Interviewer: The target is the putative auto-transporter adhesin head GIN domain-containing protein from Flavobacterium: MKKHIIAFSLFAVSIMSAQTSKSLGTISKVTGFDQIEIHLVPSNENKIELRGTNSEAVELITKDGELKVRMPFGKMLKGDAITATVYFKALEAVEANEGSLVTSDATLKSALFDIIAKEGGKVDIVVEASKINIKTSSGGVVTLGGKTQTIDAVSTAGGILNAINCETQQATVTVNAGGQIDIKAYDVVDAKARAGGNITIYGKPKQVNEKTIFGGNIIVRRDKS

The starting minibinder is: MTPAERKKKYEEDLPELEEVLAELKGMFEKERRKFLQALQLSEDNGFDGPSFAHAQRMGSYVSIVFVEQVRTMQMYPELKAMIAQ

Here is the predicted structure of the unmutated complex.
């Protein structure tokens, strides 16, 4: 029996978890909800493994290539002890909502990649792509590493993008109503702040076009020559 | 900037500001529904302290959106002039 392990609880290390594993159809987007932690793992098959308290209640909804990982209505926001490992053949998009977390230890590769974080959701990934589109809002946070040719990003109402570790040639970035964007670009940056917010530009781009509409700050860092 | 240049800038920027306000309104309505839903679940199910904390955090997001909307609206000089009549 596991009383001393349970009493210690220790720390997750000694937990003999009930683990649910399910094969998935074709997926190209993974979306988290309800504080669920999602780990993305490249694989030759599409499947999901669920662990943690209440993990048996998790709803998995697949439609049009989007996998949604969420709690049923009566357990809304109660996925904070749940870890979902999503094995995928190819992904083009990730989204974190409602305090969920999306991470990967692998570099995610695609021609185009879309990233969304809303309502306190967090995405922390490394991407190599030709173009990355990012949207953050309502306390959503994206931490992005990697390399691309073009970034298109919008951060609204407390949304945060930290992309200083993601190298790009071109960036089009907009903050609305208190959004925050940090980016590193080498060629051209179009930066717009609308009704407040902050944009910080690294990488010594050759050209920076700035526009501020009803307030906001755009800062070009040229330190550490 | 001359007054005429300032007026021209405001007229050119106003559609952009209206776009931001429309987005904020949509976000506020969505957050309000989720906040009320979280409160209902907390009360109906006797949720513990963590469930109530989630509802309070959602309420905090709603308050943040409200503050940004007010600040945005205060940047409308022509609205002030209309009210003064």
């Amino acid at each position: 029996m596991k009383k001393h392990i349970i009493a210690f609880s220790l720390f997750a290390v000694s937990i003999m978890s009930a683990q649910t594993s399910k094969s998935l159809g074709t997926i190209s987007k993974v979306t988290g909800f309800d504080q669920i932690e999602i780990h993305l793992v490249p694989s030759n098959e599409n499947k999901i493994e669920l662990r943690g308290t209440n993990s048996e209640a998790v709803e998995l909804i697949t439609k049009d290539g989007e996998l949604k990982v969420r709690m049923p209505f009566g357990k809304m926001l109660k996925g904070d002890a749940i870890t979902a490992t999503v094995y995928f053949k190819a992904l083009e998009a990730v989204e974190a909502n409602e305090g969920s977390l999306v991470t990967s230890d692998a570099t995610l590769k695609s021609a185009l990649f879309d990233i969304i974080a809303k309502e306190g959701g967090k995405v922390d990934i490394v991407v190599e792509a030709s173009k990355i589109n990012i949207k953050t809002s309502s306390g959503g946070v994206v931490t992005l590493g990697g390399k691309t040719q073009t970034i298109d990003a919008v951060s609204t109402a407390g949304g945060i993008l930290n992309a200083i570790n993601c190298e790009t040639q071109q960036a089009t970035v907009t903050v609305n109503a208190g959004g925050q964007i940090d980016i590193k670009a080498y060629d051209v940056v179009d930066a717009k702040a609308r009704a407040g917010g902050n944009i910080t530009i690294y990488g010594k781009p050759k050209q920076v076009n700035e526009k501020t509409i009803f307030g906001g700050n755009i800062i070009v860092r040229r330190d550490k020559s | 900037m001359t007054p005429a240049e300032r007026k021209k800038k405001y007229e050119e920027d106003l559609p952009e500001l209206e776009e931001v306000l429309a987005e904020l309104k949509g976000m506020f309505e969505k957050e309000r529904r989720k906040f009320l839903q979280a409160l209902q679940l907390s009360e109906d199910n006797g949720f513990d302290g963590p469930s109530f904390a989630h509802a309070q955090r959602m309420g905090s997001y709603v308050s943040i959106v409200f503050v940004e909307q007010v600040r945005t609206m205060q940047m409308y000089p022509e609205l002030k002039a209309m009210i003064a009549q």

Designer: Every structure and effect here comes from computed predictions and comparisons between them, not from measurement.

Interviewer: The first trial changes the binder with p.Glu23Gln and p.Phe47Trp. Glu23 rests against target Thr156, while Phe47, in a loop, has no steady partner. Do these changes reduce predicted binding?

Designer: No, it holds, and the start remains the baseline. Gln23 only grazes target Thr156 and Asn176, Trp47 finds no partner, and binder Pro50 picks up target Leu77. The small differences may cancel.

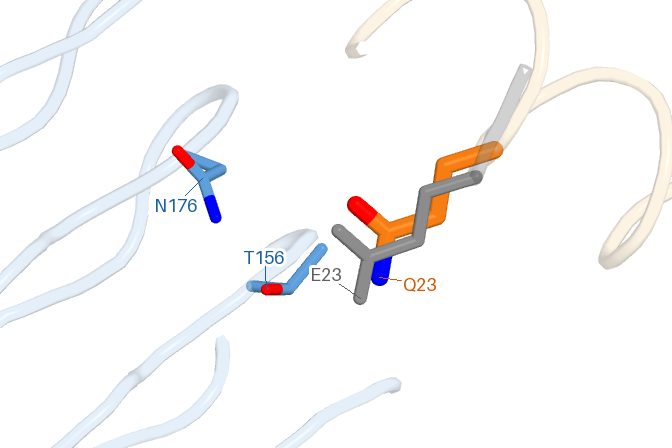
The p.Glu23Gln change beside target Thr156 and Asn176, with the old side chain gray, the new one orange and target residues blue. Only one of the repeated predictions is pictured each time, with dashes for its possible hydrogen bonds; the description keeps to bonds found in a majority of the models.

Interviewer: Next come p.Ala38Trp and p.Ser51Thr. Ala38, on the first helix, brushes target Met76; Ser51, on the second, hydrogen-bonds to target Lys78. Is predicted binding unchanged?

Designer: No, it rises greatly, and this becomes the baseline. Trp38 lies against target Met76, Leu77 and Glu98, Thr51 only skims target Lys78, and binder Glu31 gains a hydrogen bond to target Ser138. A large ring covering hydrophobic loop residues plausibly helps, though neither change is isolated.

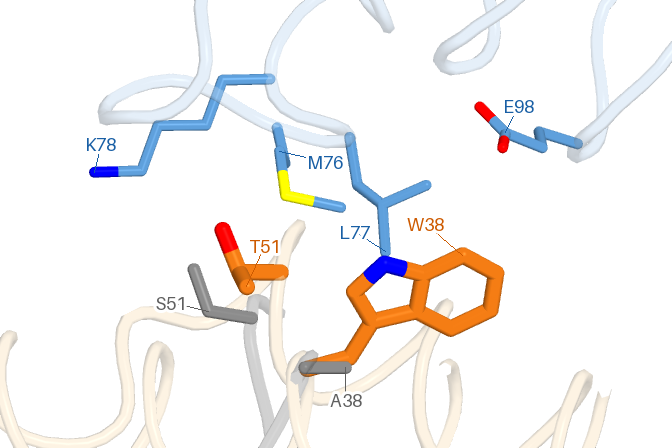
The p.Ala38Trp and p.Ser51Thr changes with target Met76, Leu77, Lys78 and Glu98.

Interviewer: Met58, on the binder's second helix, leans on target Glu119. Is binding expected to be preserved with p.Met58Arg?

Designer: No, it's predicted to fall sharply, so the baseline stays. Arg58 meets target Leu77 instead of pairing with Glu119, and binder Glu31 loses its hydrogen bond to target Ser138. Despite the nearby acid, this spot seems to suit a nonpolar chain.

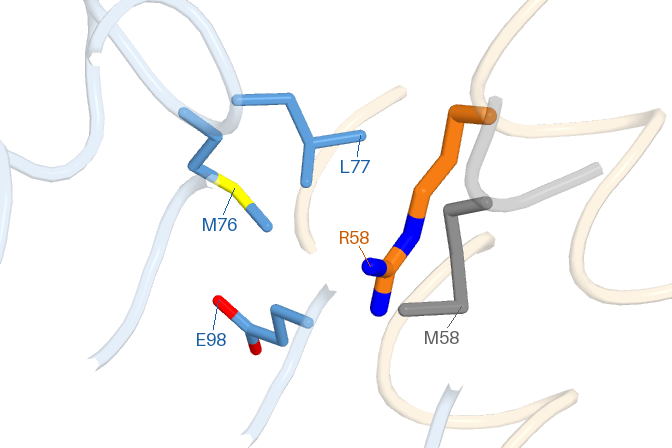
The p.Met58Arg change with target Met76, Leu77 and Glu98, the old binder overlaid on the new pose.

Interviewer: Asn45, on the binder's first helix, just reaches target Lys78. Tell me plainly whether p.Asn45Phe helps or harms predicted binding.

Designer: It harms it severely, and Asn45 stays. The variant has no reliable placement on the target, so contacts can't explain the loss. A bulky nonpolar ring may be a poor neighbour for that lysine.

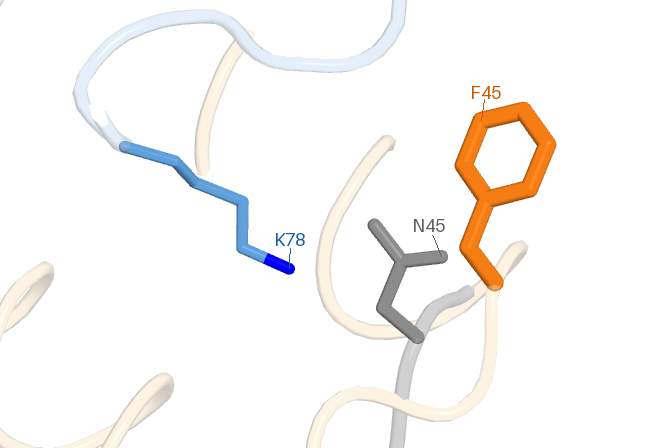
The p.Asn45Phe change with target Lys78.

Interviewer: Asp13, early in the binder's first helix, sits against target Ile213. Does p.Asp13Met reduce modelled binding?

Designer: No, it increases it, and Met13 joins the baseline. The binder shifts, with Met13 just brushing target Phe214 while binder Glu16 and Val20 settle against that ring. Glu16 loses its salt bridges to target Lys192 and Arg194, and binder Glu23 pairs with Arg194 instead. Removing a charge beside a hydrophobic patch may matter more than methionine's own light contact.

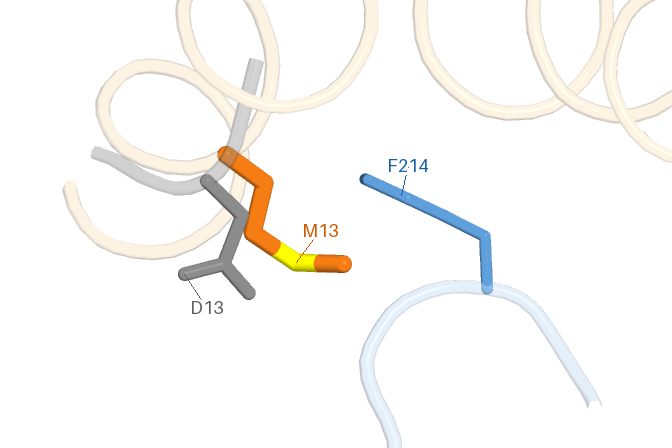
The p.Asp13Met change with target Phe214, the old binder overlaid on the new pose.

Interviewer: Now p.Val20Tyr with p.His54Tyr. Val20 touches target Phe214, and His54, on the second helix, touches target Leu77, Glu98 and Glu119. Do they leave predicted binding unchanged?

Designer: No, it goes down, and neither is kept. Tyr20 hydrogen-bonds to the backbone of target Ala177, and Tyr54 to that of target Glu119, but binder Glu16, Leu24 and Met27 lose packing. The larger rings may make their bonds at the expense of the surrounding fit.

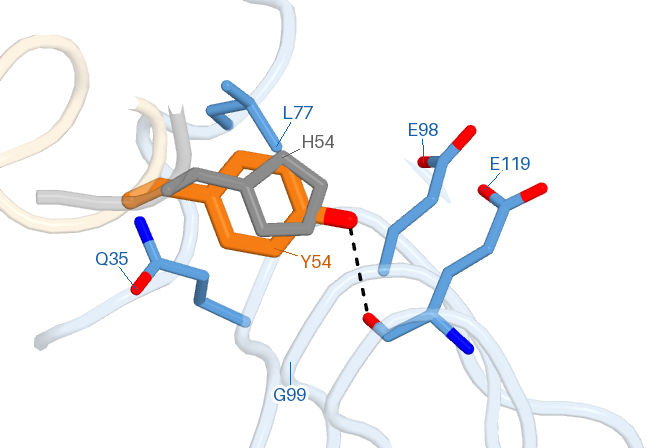
The p.His54Tyr change with target Gln35, Leu77, Glu98, Gly99 and Glu119.

Interviewer: Binder Trp38 now contacts target Leu77 and Glu98 and hydrogen-bonds to Glu119. Met82, late in the binder's second helix, has no lasting contact. Is predicted binding preserved with p.Trp38Tyr and p.Met82Leu?

Designer: Preserved and improved, so both enter the baseline. In a shifted pose, Tyr38 covers target Met76 and Leu77 and hydrogen-bonds to Glu98, while Leu82 reaches target Phe214 as binder Leu17 and Val20 leave it. Binder Glu16 regains its salt bridge to target Lys192. Either change could be responsible.

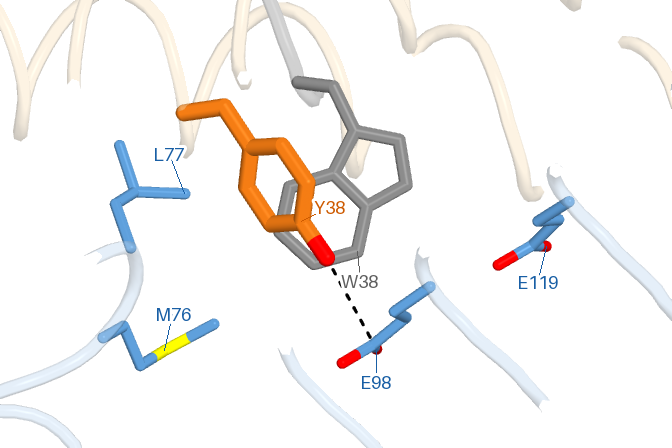
The p.Trp38Tyr change with target Met76, Leu77, Glu98 and Glu119.

Interviewer: Binder Glu19 forms a salt bridge with target Arg194, and binder Pro50 skims target Asp80. Plainly, do p.Glu19Gln and p.Pro50Thr help or harm?

Designer: Neither, really: predicted binding is similar, and the baseline stands. Gln19 hydrogen-bonds to target Arg194, and Thr50 lightly touches target Leu77 and Asp80. A neutral polar group seems an adequate partner for the arginine here.

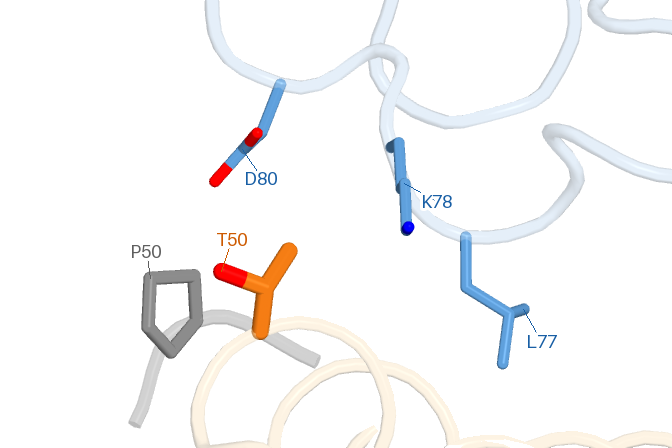
The p.Pro50Thr change with target Leu77, Lys78 and Asp80.

Interviewer: The next trial pairs p.Leu17Met with p.Leu82Met. Leu17 grazes target Ala195, and Leu82 rests on target Phe214. Does the pair reduce predicted binding?

Designer: No, it holds, and the baseline is retained. Met82 loses target Phe214, but the binder shifts and its Met17 and Val20 take up that ring. Covering it from the first helix may compensate for releasing it from the second.

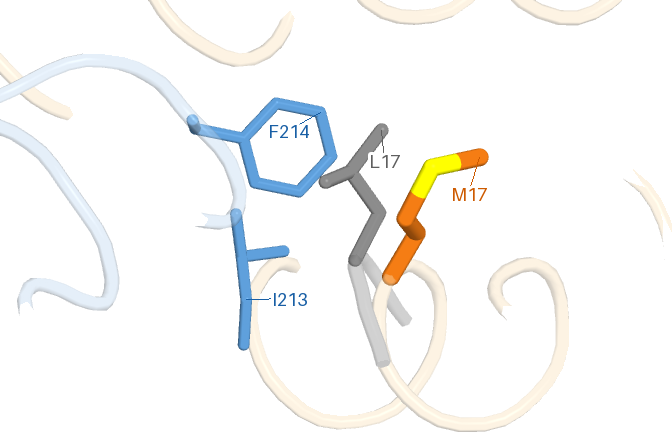
The p.Leu17Met change with target Ile213 and Phe214, the old binder overlaid on the new pose.

Interviewer: Consider p.Tyr38Ala with p.His54Lys. Tyr38 engages target Met76, Leu77 and Glu98; His54 now hydrogen-bonds to target Asp34 and touches Gln35 and Leu77. Is computed binding unchanged?

Designer: Yes, essentially, and neither is carried forward. Ala38 makes no steady contact, while Lys54 forms a salt bridge with target Asp34 and lies along Met76. The lysine may offset the missing ring, or the ring may matter less than its contacts suggest.

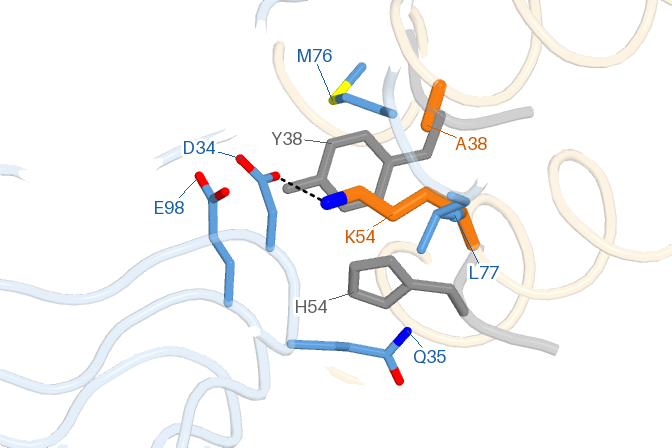
The p.His54Lys and p.Tyr38Ala changes with target Asp34, Gln35, Met76, Leu77 and Glu98.

Interviewer: Binder Leu41 nestles against target Phe73 and Met76, and binder His54 has its bond to target Asp34. Is predicted binding preserved with p.Leu41Tyr and p.His54Tyr?

Designer: No, it's reduced, so both are dropped. The tyrosines hydrogen-bond to the target backbone at Met76 and Glu119, respectively, but give up target Phe73 and Asp34, and the pose moves. Both Tyr54 variants fare worse, which suggests a poor fit, although each carries another change.

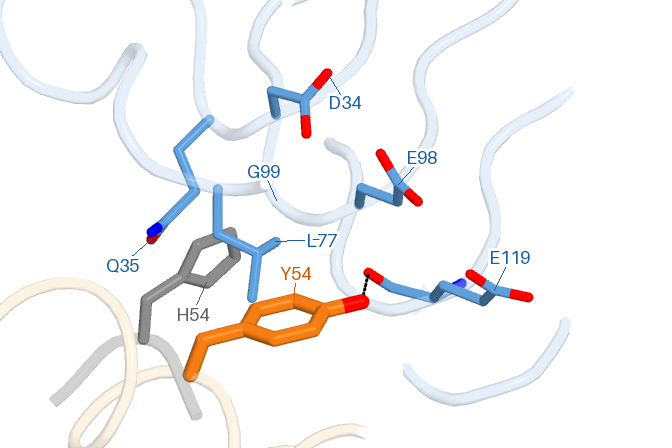
The p.His54Tyr change with target Asp34, Gln35, Leu77, Glu98 and Glu119.

Interviewer: Binder Thr51 touches target Leu77, while binder His54 spans target Asp34, Gln35 and Leu77. Tell me plainly whether p.Thr51Ser with p.His54Ala helps or harms.

Designer: It harms predicted binding, and the baseline stays. Ser51 has no stable contact, Ala54 scarcely reaches target Leu77, and the binder shifts. The shorter side chains probably leave that leucine less covered, and alanine's methyl group cannot hydrogen-bond to target Asp34.

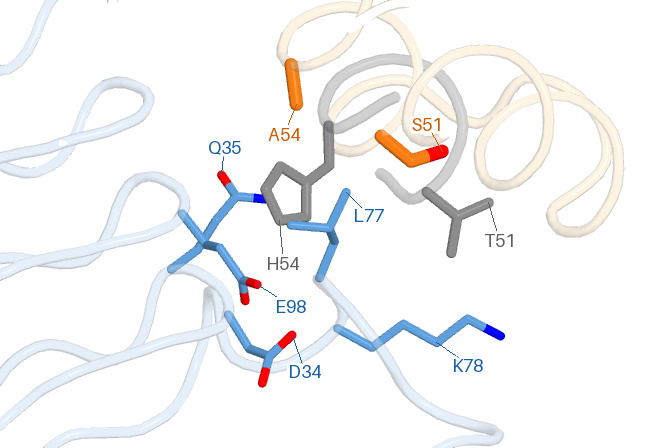
The p.His54Ala and p.Thr51Ser changes with target Asp34, Gln35, Leu77, Lys78 and Glu98.

Interviewer: Next are p.Glu23Ile and p.Arg71Ala. Glu23 lies against target Thr156; Arg71, on the second helix, has no steady target partner. Do they reduce predicted binding?

Designer: Yes, they do, and neither stays. Ile23 merely brushes target Arg194, and Ala71 remains unengaged. As the pose shifts, binder Glu16 loses its salt bridge to target Lys192. Position 23 may prefer a polar chain, since glutamine is tolerated, but removing Arg71 could also matter indirectly.

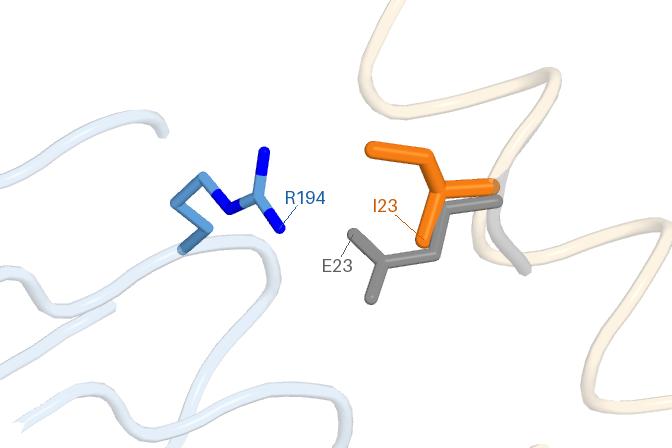
The p.Glu23Ile change with target Arg194, the old binder overlaid on the new pose.

Interviewer: Take p.Met58Gln with p.Arg71Val. Met58 leans on target Glu119, and Arg71 again lacks a partner. Do they leave modelled binding unchanged?

Designer: No, it drops steeply, and the baseline stands. No dependable bound arrangement emerges, so there are no new contacts to interpret. The loss fits a preference for nonpolar methionine at 58, as with p.Met58Arg, but valine is a poor helix former and may contribute.

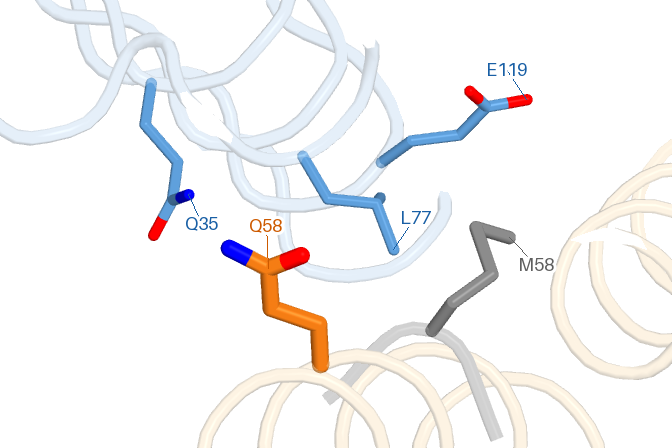
The p.Met58Gln change with target Gln35, Leu77 and Glu119, the variant overlaid on the earlier design's pose.

Interviewer: On the binder's second helix, Tyr61 covers target Glu119, Gly120 and Ser138, and binder Glu78 touches target Phe214. Is predicted binding preserved with p.Tyr61Asn and p.Glu78Met?

Designer: No, it's reduced, and both are set aside. In a shifted pose, Asn61 touches target Ser138 and hydrogen-bonds to the backbone there and at Gly139, while Met78 makes no lasting contact. Those bonds apparently don't repay the packing lost at both positions.

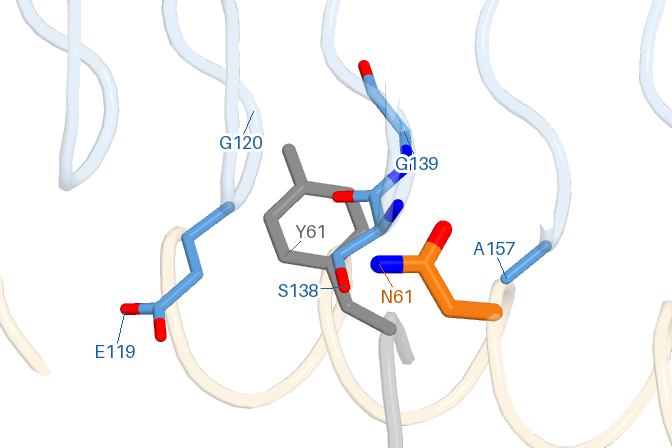
The p.Tyr61Asn change with target Glu119, Gly120, Ser138, Gly139 and Ala157.

Interviewer: Binder Leu24 rests on target Ala177, and binder Lys30 sits near the like charge of target Lys118. Plainly, do p.Leu24Val and p.Lys30Gln help or harm?

Designer: Neither, really, in the predictions, so the baseline remains. Val24 only skims target Thr156 and Ala177, and Gln30 has no steady contact. Relief from repulsion and new packing elsewhere, including binder Val65 against target Ser138, may balance the looser fit at 24.

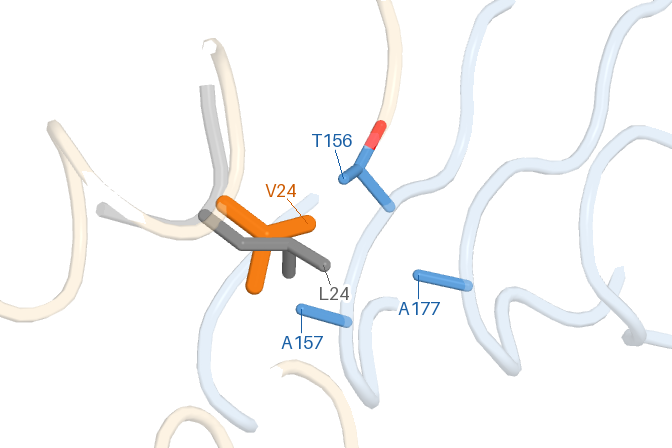
The p.Leu24Val change with target Thr156, Ala157 and Ala177.

Interviewer: Ser42, on the binder's first helix, grazes target Leu77, while binder Arg71 has no steady contact. Do p.Ser42Val and p.Arg71Leu reduce predicted binding?

Designer: Yes, greatly, and neither is kept. Val42 finds no partner, Leu71 just reaches target Ala195, and binder Tyr38 loses target Met76 and its hydrogen bond to Glu98. Branched valine, a helical turn from Tyr38, may disturb that ring. Still, every variant lacking Arg71 does worse, so the cause is unresolved.

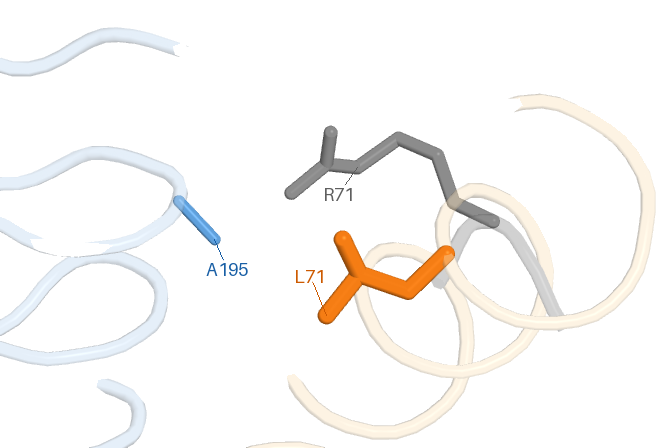
The p.Arg71Leu change with target Ala195, the old binder overlaid on the new pose.

Interviewer: Which design comes out best overall?

Designer: The baseline reached with p.Trp38Tyr and p.Met82Leu. Relative to the start, it carries p.Asp13Met, p.Ala38Tyr, p.Ser51Thr and p.Met82Leu, and it is predicted to bind far better, with a confidently modelled interface.

Its sequence is: MTPAERKKKYEEMLPELEEVLAELKGMFEKERRKFLQYLQLSEDNGFDGPTFAHAQRMGSYVSIVFVEQVRTMQMYPELKALIAQ

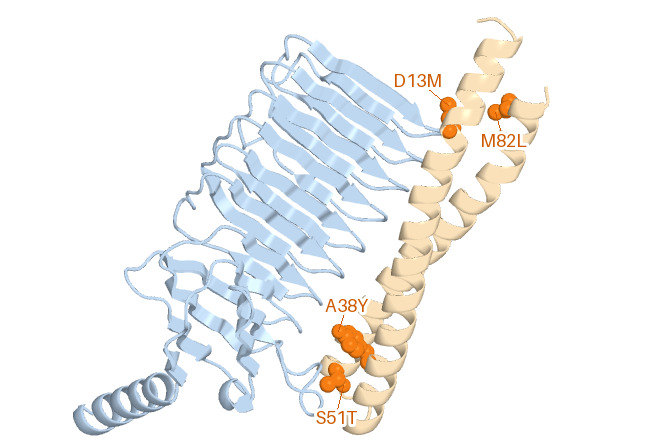
The whole final complex, with the target pale blue, the binder pale orange and side chains that differ from the start as orange spheres.

Interviewer: What does this target want from a binder?

Designer: The predictions favor covering two hydrophobic patches. Target Ile213 and Phe214 take binder Met13, Met75, Leu79 and Leu82, and methionine over aspartate at 13 is the only gain traced to a single change. Target Phe73, Met76 and Leu77 take binder Leu41, Thr51 and an aromatic ring at 38, although Ala38 is tolerated alongside Lys54.

Between the patches, they favor nonpolar Met58 and aromatic Tyr61 on the binder, both against target Glu119. Polar partners complete the interface: binder Glu16 for target Lys192 and Arg194, glutamate or glutamine at 19 for the same arginine, binder Lys34 for target Glu98 and Glu119, and histidine or lysine at 54 for target Asp34.

On the binder, the predictions most clearly disfavor arginine at 58 and phenylalanine at 45. Paired changes also argue, less certainly, against glutamine at 58, tyrosine or alanine at 54, tyrosine at 20 or 41, isoleucine at 23, valine at 42, and replacing Tyr61, Arg71 or Glu78. They favor preserving existing packing over trading it for new hydrogen bonds to the target's backbone.